# Fitting a minibinder to bacterial thymidylate kinase

This site on bacterial thymidylate kinase poses a mixed chemical problem. Lysines, arginines and acidic residues lie among exposed hydrophobic side chains and a glycine-rich loop, so a binder must cover nonpolar surface without burying unpaired charges. Every structure here is predicted, and each effect on binding is a computational judgment of the modelled interface, not a measurement.

Target sequence: MSGWFITFEGPEGAGKSTQVKLLAPWLEAQGREVVLTREPGNGGWLGVEVRRLVLLSEPMSPEAEYLLYSADRAEHVRRVIAPALAAGKVVLCDRYLDSSLAYQGYGRGLDLGWLRAVAVGVTQGLKPHRTFLLDLPPEVGLARFAGRDRLEREPLEFHQRVRAGYLELAKAEPQRFVVLDATQSPEAIQAELRSHLSTLLR

Starting minibinder: MKRALRRFIDFAKESGNPEIEEAARRFEELAERREARGLKGMSEEMVELFLRITDWYEENGYDDFADHAFMVAAM

A model of the two together, with the target as the first chain:
């Protein structure tokens, strides 16, 4: 693969989409071709249907949920990511396998070994060159959408496990992950992203 | 309806887009009826309305809000 595969991870409210949208024109100004994408939902017609199905959450086992996300990911890799990389493009992907490991693994308690075994065939071994983890305390992220008075114990505890999970993934692959403090201003986060990408893409 | 989704729906009801406002009101109505019946999750109609609202959010620069709502709804 001659392109660059860059993923963005983190909880809701961390500003991933805002950052990705700002990076694209900056990279294009340097003569790069950029593909902006996200999971779930970009695995063609199948991905669209998966996005609908996971919202019909009655009654679905966590394993079925993960397998549906994995079906979308398999098509996303084959239809979008792999072809873009083969064409020498920079892929900026909002959520990828690490989201499933964090949310379905650490969050919901599914066995990480099993999740990774499934992922081997799903991803065709396609691993990001860099993963930016926009780290945000769950109480901050949840408050942005629901207010402090409305924070429930169960959502907070789930997201605490997700955050801890992301940080464990980052520790295990320190050369692939860059952990950023998402409590910073959007401009500060963007400057760090550009600095790291300038180094990577030299 | 999950408490985390209330802001998502309330903002859409004040979106200024009549189709999105109507979708949000209908979603809320359906959610209240399901809750009154002790049912969990979303019906097919609720999913359609929800995705229409999230598409609008993504088209109008509220992507993080849409991501939050989707992740909560899928939990």
């Amino acid at each position: 693969m001659s392109g660059w595969f860059i993923t963005f991870e983190g909880p809701e409210g961390a500003g991933k989409s805002t950052q990705v949208k700002l990076l694209a024109p900056w990279l294009e100004a340097q003569g790069r071709e950029v593909v902006l994408t996200r999971e779930p939902g970009n695995g063609g017609w199948l991905g669209v249907e998966v996005r609908r199905l996971v919202l019909l959450s009655e009654p679905m086992s966590p394993e079925a949920e993960y397998l549906l996300y994995s079906a979308d990911r398999a098509e996303h890799v084959r239809r979008v990511i792999a072809p873009a990389l083969a064409a020498g493009k920079v892929v900026l992907c909002d959520r990828y396998l690490d989201s499933s490991l964090a949310y379905q693994g650490y969050g919901r308690g599914l066995d990480l070994g099993w999740l990774r075994a499934v992922a081997v065939g799903v991803t065709q071994g396609l691993k990001p060159h860099r993963t930016f983890l926009l780290d945000l305390p769950p109480e901050v992220g949840l408050a942005r959408f629901a207010g402090r008075d409305r924070l429930e114990r169960e959502p907070l505890e789930f997201h605490q496990r997700v955050r801890a999970g992301y940080l464990e993934l980052a520790k295990a692959e320190p050369q692939r992950f860059v952990v950023l403090d998402a409590t910073q201003s959007p401009e500060a986060i963007q400057a760090e992203l550009r600095s790291h990408l300038s180094t990577l893409l030299r | 309806m999950k408490r985390a989704l209330r802001r998502f729906i309330d903002f859409a009801k004040e979106s200024g887009n009549p189709e999105i406002e109507e979708a949000a009101r209908r979603f809320e109505e359906l959610a209240e009826r399901r809750e009154a019946r002790g049912l969990k999750g979303m019906s097919e109609e609720m999913v359609e309305l929800f995705l229409r609202i999230t598409d609008w959010y993504e088209e109008n620069g509220y992507d993080d809000f849409a991501d939050h709502a989707f992740m909560v709804a899928a939990m």

The 75-residue binder engages mainly through helices 3 and 4, with help from helix 1. Each trial alters the parent, the best design so far. Substitutions arrive in groups, so their individual roles are inferences.

## Helix 3 and the flanking segments

Trial 1 combines R3K, E44V and V47M, and the variant is predicted to bind far worse than the parent. In the parent, helix 1's R3 pairs with target E152, while helix 3's V47 nestles against target R52, L55 and L56, with E44 at the fringe. The variant cannot be placed reliably; the longer methionine may crowd the valine's niche.

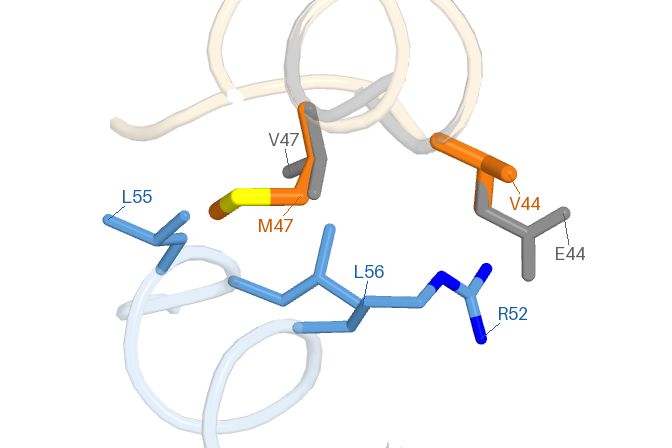
V47M and E44V, overlaid on the parent's pose, near target R52, L55 and L56, with old side chains gray, new ones orange and target residues blue. Here and below, any dashes link polar atoms that lie close in one sampled model; the text goes by what most predictions agree on, which may be fewer bonds.

Trial 2 makes G41Y, D67K and F70D, and the modelled hold is far looser. No dependable pose emerges. Loop residue G41 only grazes the target in the parent, but on helix 4, D67 forms salt bridges with target K16 and R95, and F70 covers target P40, R51, V54 and L55. Lysine probably meets repulsion, while aspartate cannot replace a hydrophobic ring.

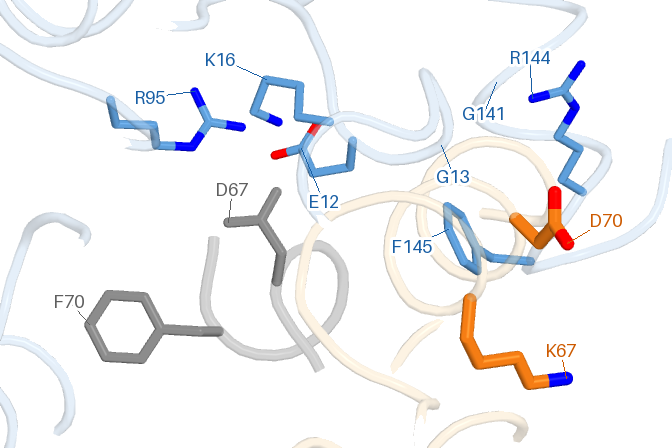
F70D and D67K, overlaid on the parent's pose, with target E12, K16 and R95.

In trial 3, G41H, E44M and M75R decrease predicted affinity. H41 gains contact with target E58, and M44 stays peripheral. At the C-terminus, R75 keeps methionine's contact with target F158 but brings positive charge near target R108, a plausible cost.

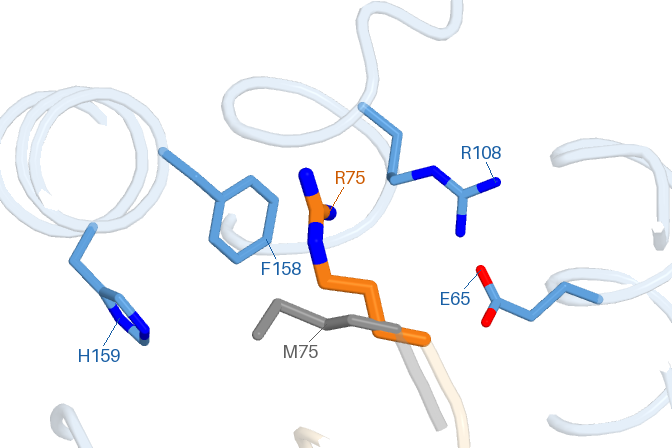
M75R with target R108, F158 and H159.

## Helix 4 along the glycine-rich loop

Trial 4 pairs D67E with M71W, and according to the prediction the variant binds better than the parent. E67 keeps the salt bridges to target K16 and R95 and adds contact with target E12, despite nearby negative charge from target D94. Like the methionine, W71 touches target E12, but it exchanges target Y103 for P40 and Y69. Binder A74 also gains contact with target V54. The longer acid, the broad indole or both may fill the site better, and both are carried forward.

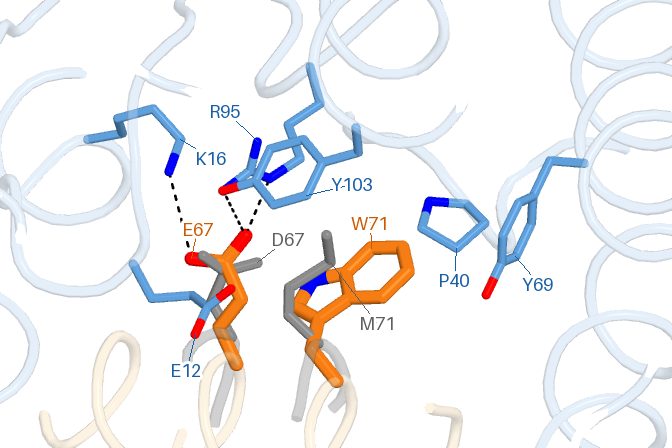
D67E and M71W with target E12, K16, P40, Y69 and R95.

Trial 5 introduces F50V, D64H and F65W, and the computed hold is much looser than the parent's. In the parent, F50 rests on target L55, while D64 and, marginally, F65 meet target F145. The variant's placement is uncertain, but valine may be too short, or the added bulk on helix 4 may not fit.

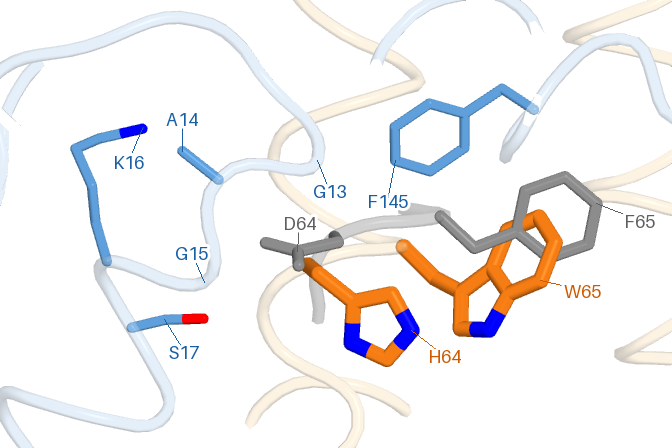
D64H and F65W with target G13 through S17 and F145.

In trial 6, E48D, F65A and A74I increase predicted affinity. D48 on helix 3 forms a salt bridge with target R52, where E48 has no stable partner. I74 extends alanine's contact with target V54 to L55, probably burying more hydrophobic surface. Position 65 only brushes target F145 with or without its ring. Binder W71 meanwhile shifts from target P40 and Y69 to P155 and F158. This variant becomes the parent.

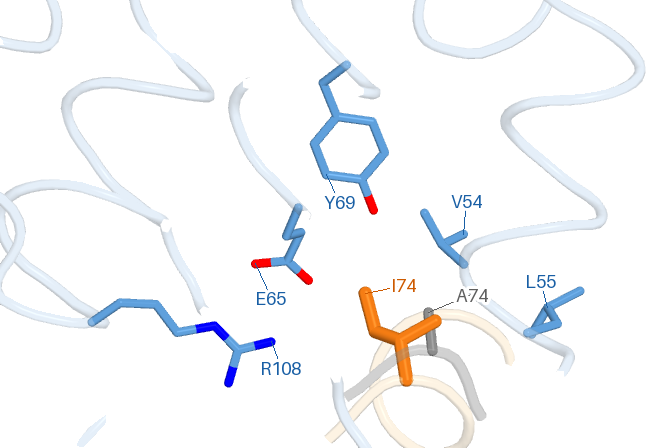
A74I with target V54, L55 and Y69.

## The aromatic contacts and their neighbours

Trial 7 combines R7T, V47W and W71Y, and predicted binding is far worse. The parent's R7 hydrogen-bonds to the backbone of target F145, which threonine may not reach. Tryptophan may overfill the space at position 47, and tyrosine offers less surface than W71. Without a trustworthy pose, these explanations remain tentative.

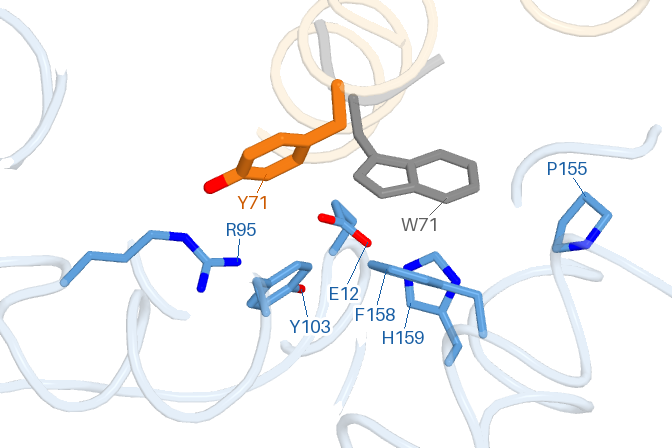
W71Y, overlaid on the parent's pose, with target E12, Y103, P155, F158 and H159.

Trial 8 makes F50Y and F70D, and the expected hold is far looser. Both parent phenylalanines lie against target L55, and the variant finds no reliable placement. As in trial 2, the cost of stripping water from a carboxylate at position 70 is a likely cause, though the hydroxyl at 50 may contribute.

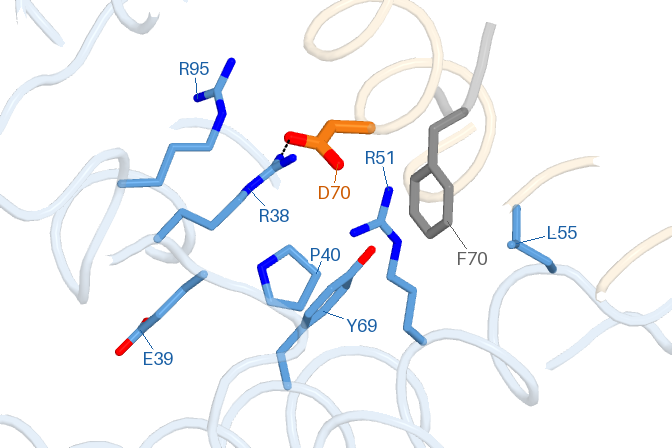
F70D with target P40, R51, L55 and Y69.

In trial 9, D63Y, A73Y and M75V sharply decrease computed affinity. Y63 still touches target S17 and K21 but loses aspartate's hydrogen bond to the serine and salt bridge to the lysine. Y73 only skims target L55, as alanine does, and V75 trades target R108 for Y103 and H159 while keeping F158. The lost polar bonds early in helix 4 seem the likeliest cost.

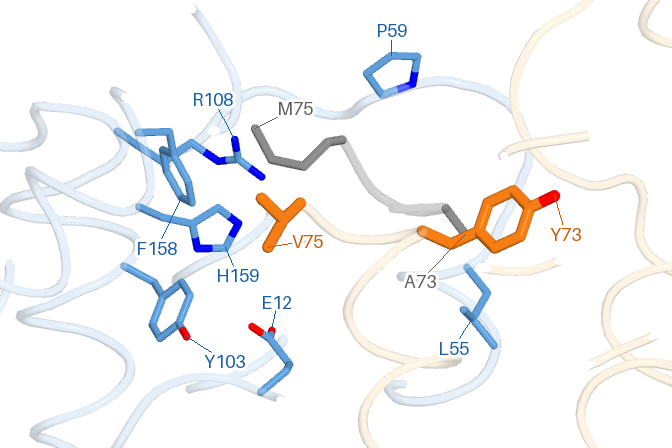
M75V and A73Y with target L55, Y103, R108, F158 and H159.

Trial 10 introduces L51D, H68D and W71Y, and the variant is predicted to bind worse than the parent. D51 swaps leucine's contact with target L55 for a salt bridge to target R52. D68 stays against target E12 and F145, adding a hydrogen bond to the target's G13 backbone. Y71 bonds to the backbone of target E39 but leaves target Y103, P155, F158 and H159. Binder D63 also loses its bond to target S17. These losses, or an acid beside target E12, may outweigh the new bonds.

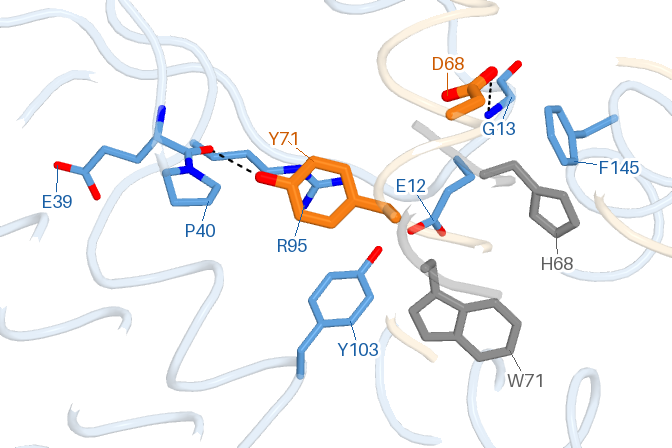
W71Y and H68D with target E12, G13, E39, P40 and F145.

## The binder loop and the target's leucine patch

Trial 11 combines R3K, K40H and H68K, and the modelled hold is looser. K3 sits near the like charge of target R150, whereas R3 lightly touches target acids. H40 loses the loop lysine's contact with target E58. K68 preserves histidine's partners, but binder D64 loses its hydrogen bond to the target's G15 backbone. Poorer charge matching and this rearrangement could both contribute.

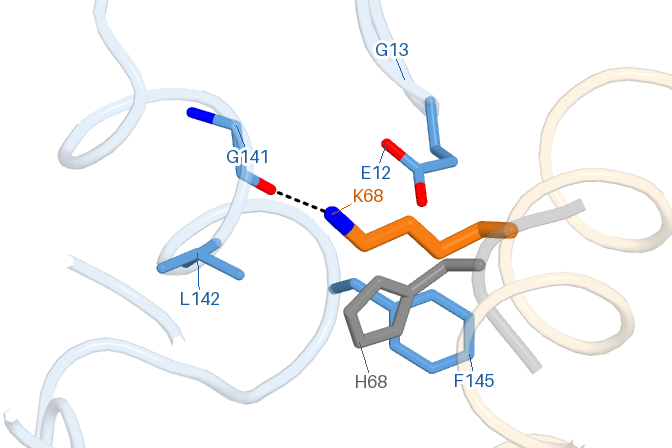
H68K with target E12, G13 and F145.

In trial 12, M42A, D63E and F70L greatly reduce predicted affinity. A42 gains a backbone hydrogen bond with target S57. E63 keeps the salt bridge to target K21 but loses the hydrogen bond to target S17. L70 retains target L55 while losing R51 and V54, suggesting that this position needs the ring's breadth as well as its hydrophobicity.

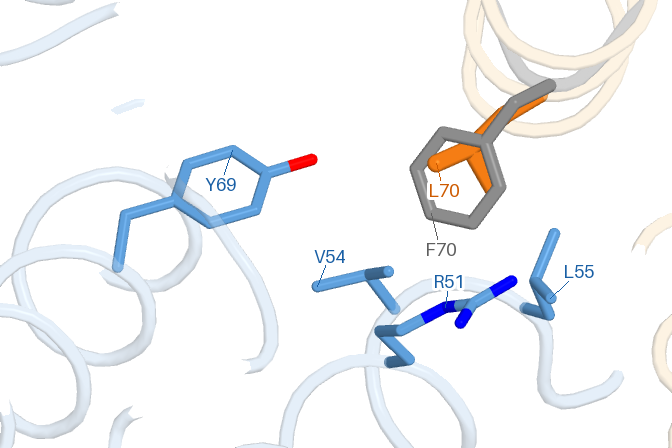
F70L with target R51, V54, L55 and Y69.

Trial 13 makes M42Y, W71Y and I74G, and the prediction is for far worse binding. Y42 also bonds to target S57 through its backbone. Y71, however, loses target Y103 and P155, and G74 hardly reaches target V54 and L55, which isoleucine covers. Reduced hydrophobic burial along helix 4 is a plausible cause.

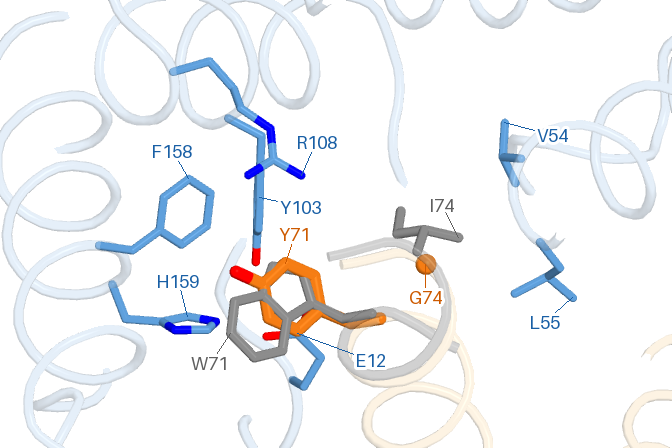
W71Y and I74G with target E12, V54, L55, Y103 and F158.

Trial 14 introduces K40Y, E44D and F50A, and the computed hold is much looser. The parent's residues contact target E58, L56 and L55, respectively. The variant has no credible pose to explain the result, although alanine would be expected to leave a gap where F50 meets the leucine.

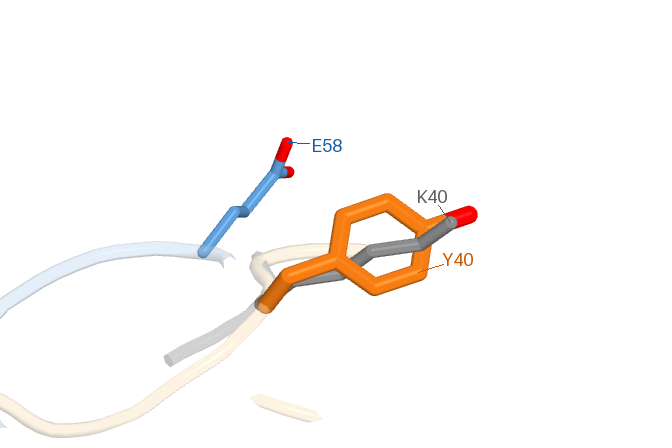
K40Y, overlaid on the parent's pose, with target E58.

In trial 15, F11M, L51E and M75Q increase predicted affinity. E51 exchanges contact with target L55 for a salt bridge to target R52, which binder E44 now also pairs with. Binder M42 settles against target L55 and bonds to its backbone, perhaps compensating for the leucine. Q75 gives up target R108 and F158, and position 11 has no steady contact before or after. The gathering of acids around the arginine may explain the gain, although D51's similar bridge in trial 10 shows that such a pairing is no guarantee. All three substitutions are kept.

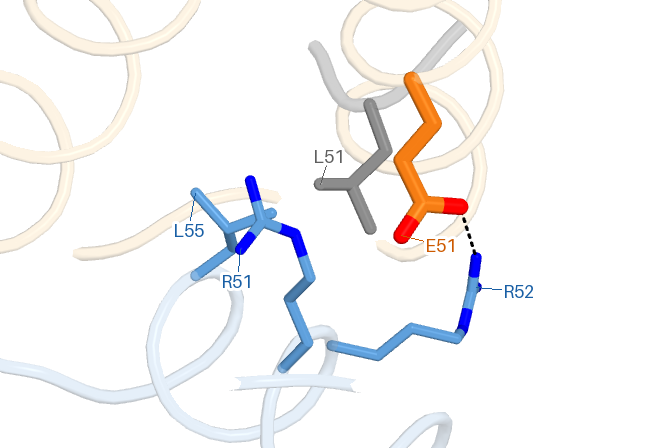
L51E with target R51, R52 and L55.

## The whole interface

The trial 15 variant is the best overall, with a confidently modelled interface and far better predicted binding than the start. It carries F11M, E48D, L51E, F65A, D67E, M71W, A74I and M75Q.

Final sequence: MKRALRRFIDMAKESGNPEIEEAARRFEELAERREARGLKGMSEEMVDLFERITDWYEENGYDDAAEHAFWVAIQ

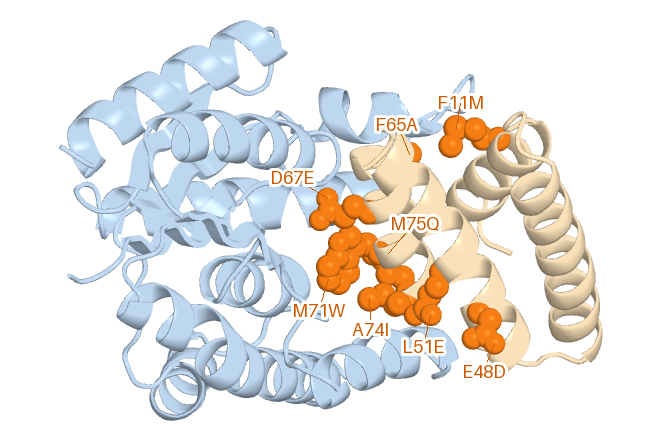
The final complex, with the target pale blue, the binder pale orange and side chains that differ from the start as orange spheres.

The predictions favor hydrophobic cover over target V54, L55 and L56: a compact valine at binder position 47, phenylalanines at 50 and 70, and isoleucine at 74. Beside target E12 they favor histidine at 68 and tryptophan at 71, although the indole's other partners vary. Acids should meet the target's bases, with binder 44, 48 and 51 around R52, 58 at R38, glutamate 67 at K16 and R95, and aspartate 63 at K21, where it also bonds to target S17. Binder R7 secures the edge at target F145, A146 and D149, while 65 and 75 need no large hydrophobic group.

With the caution that no substitution is tested alone, the predictions disfavor shrinking the side chains at 50, 70, 71 and 74 or making them more polar, enlarging 47, replacing aspartate 63, and placing positive charge at 67 or 75 near the target's own.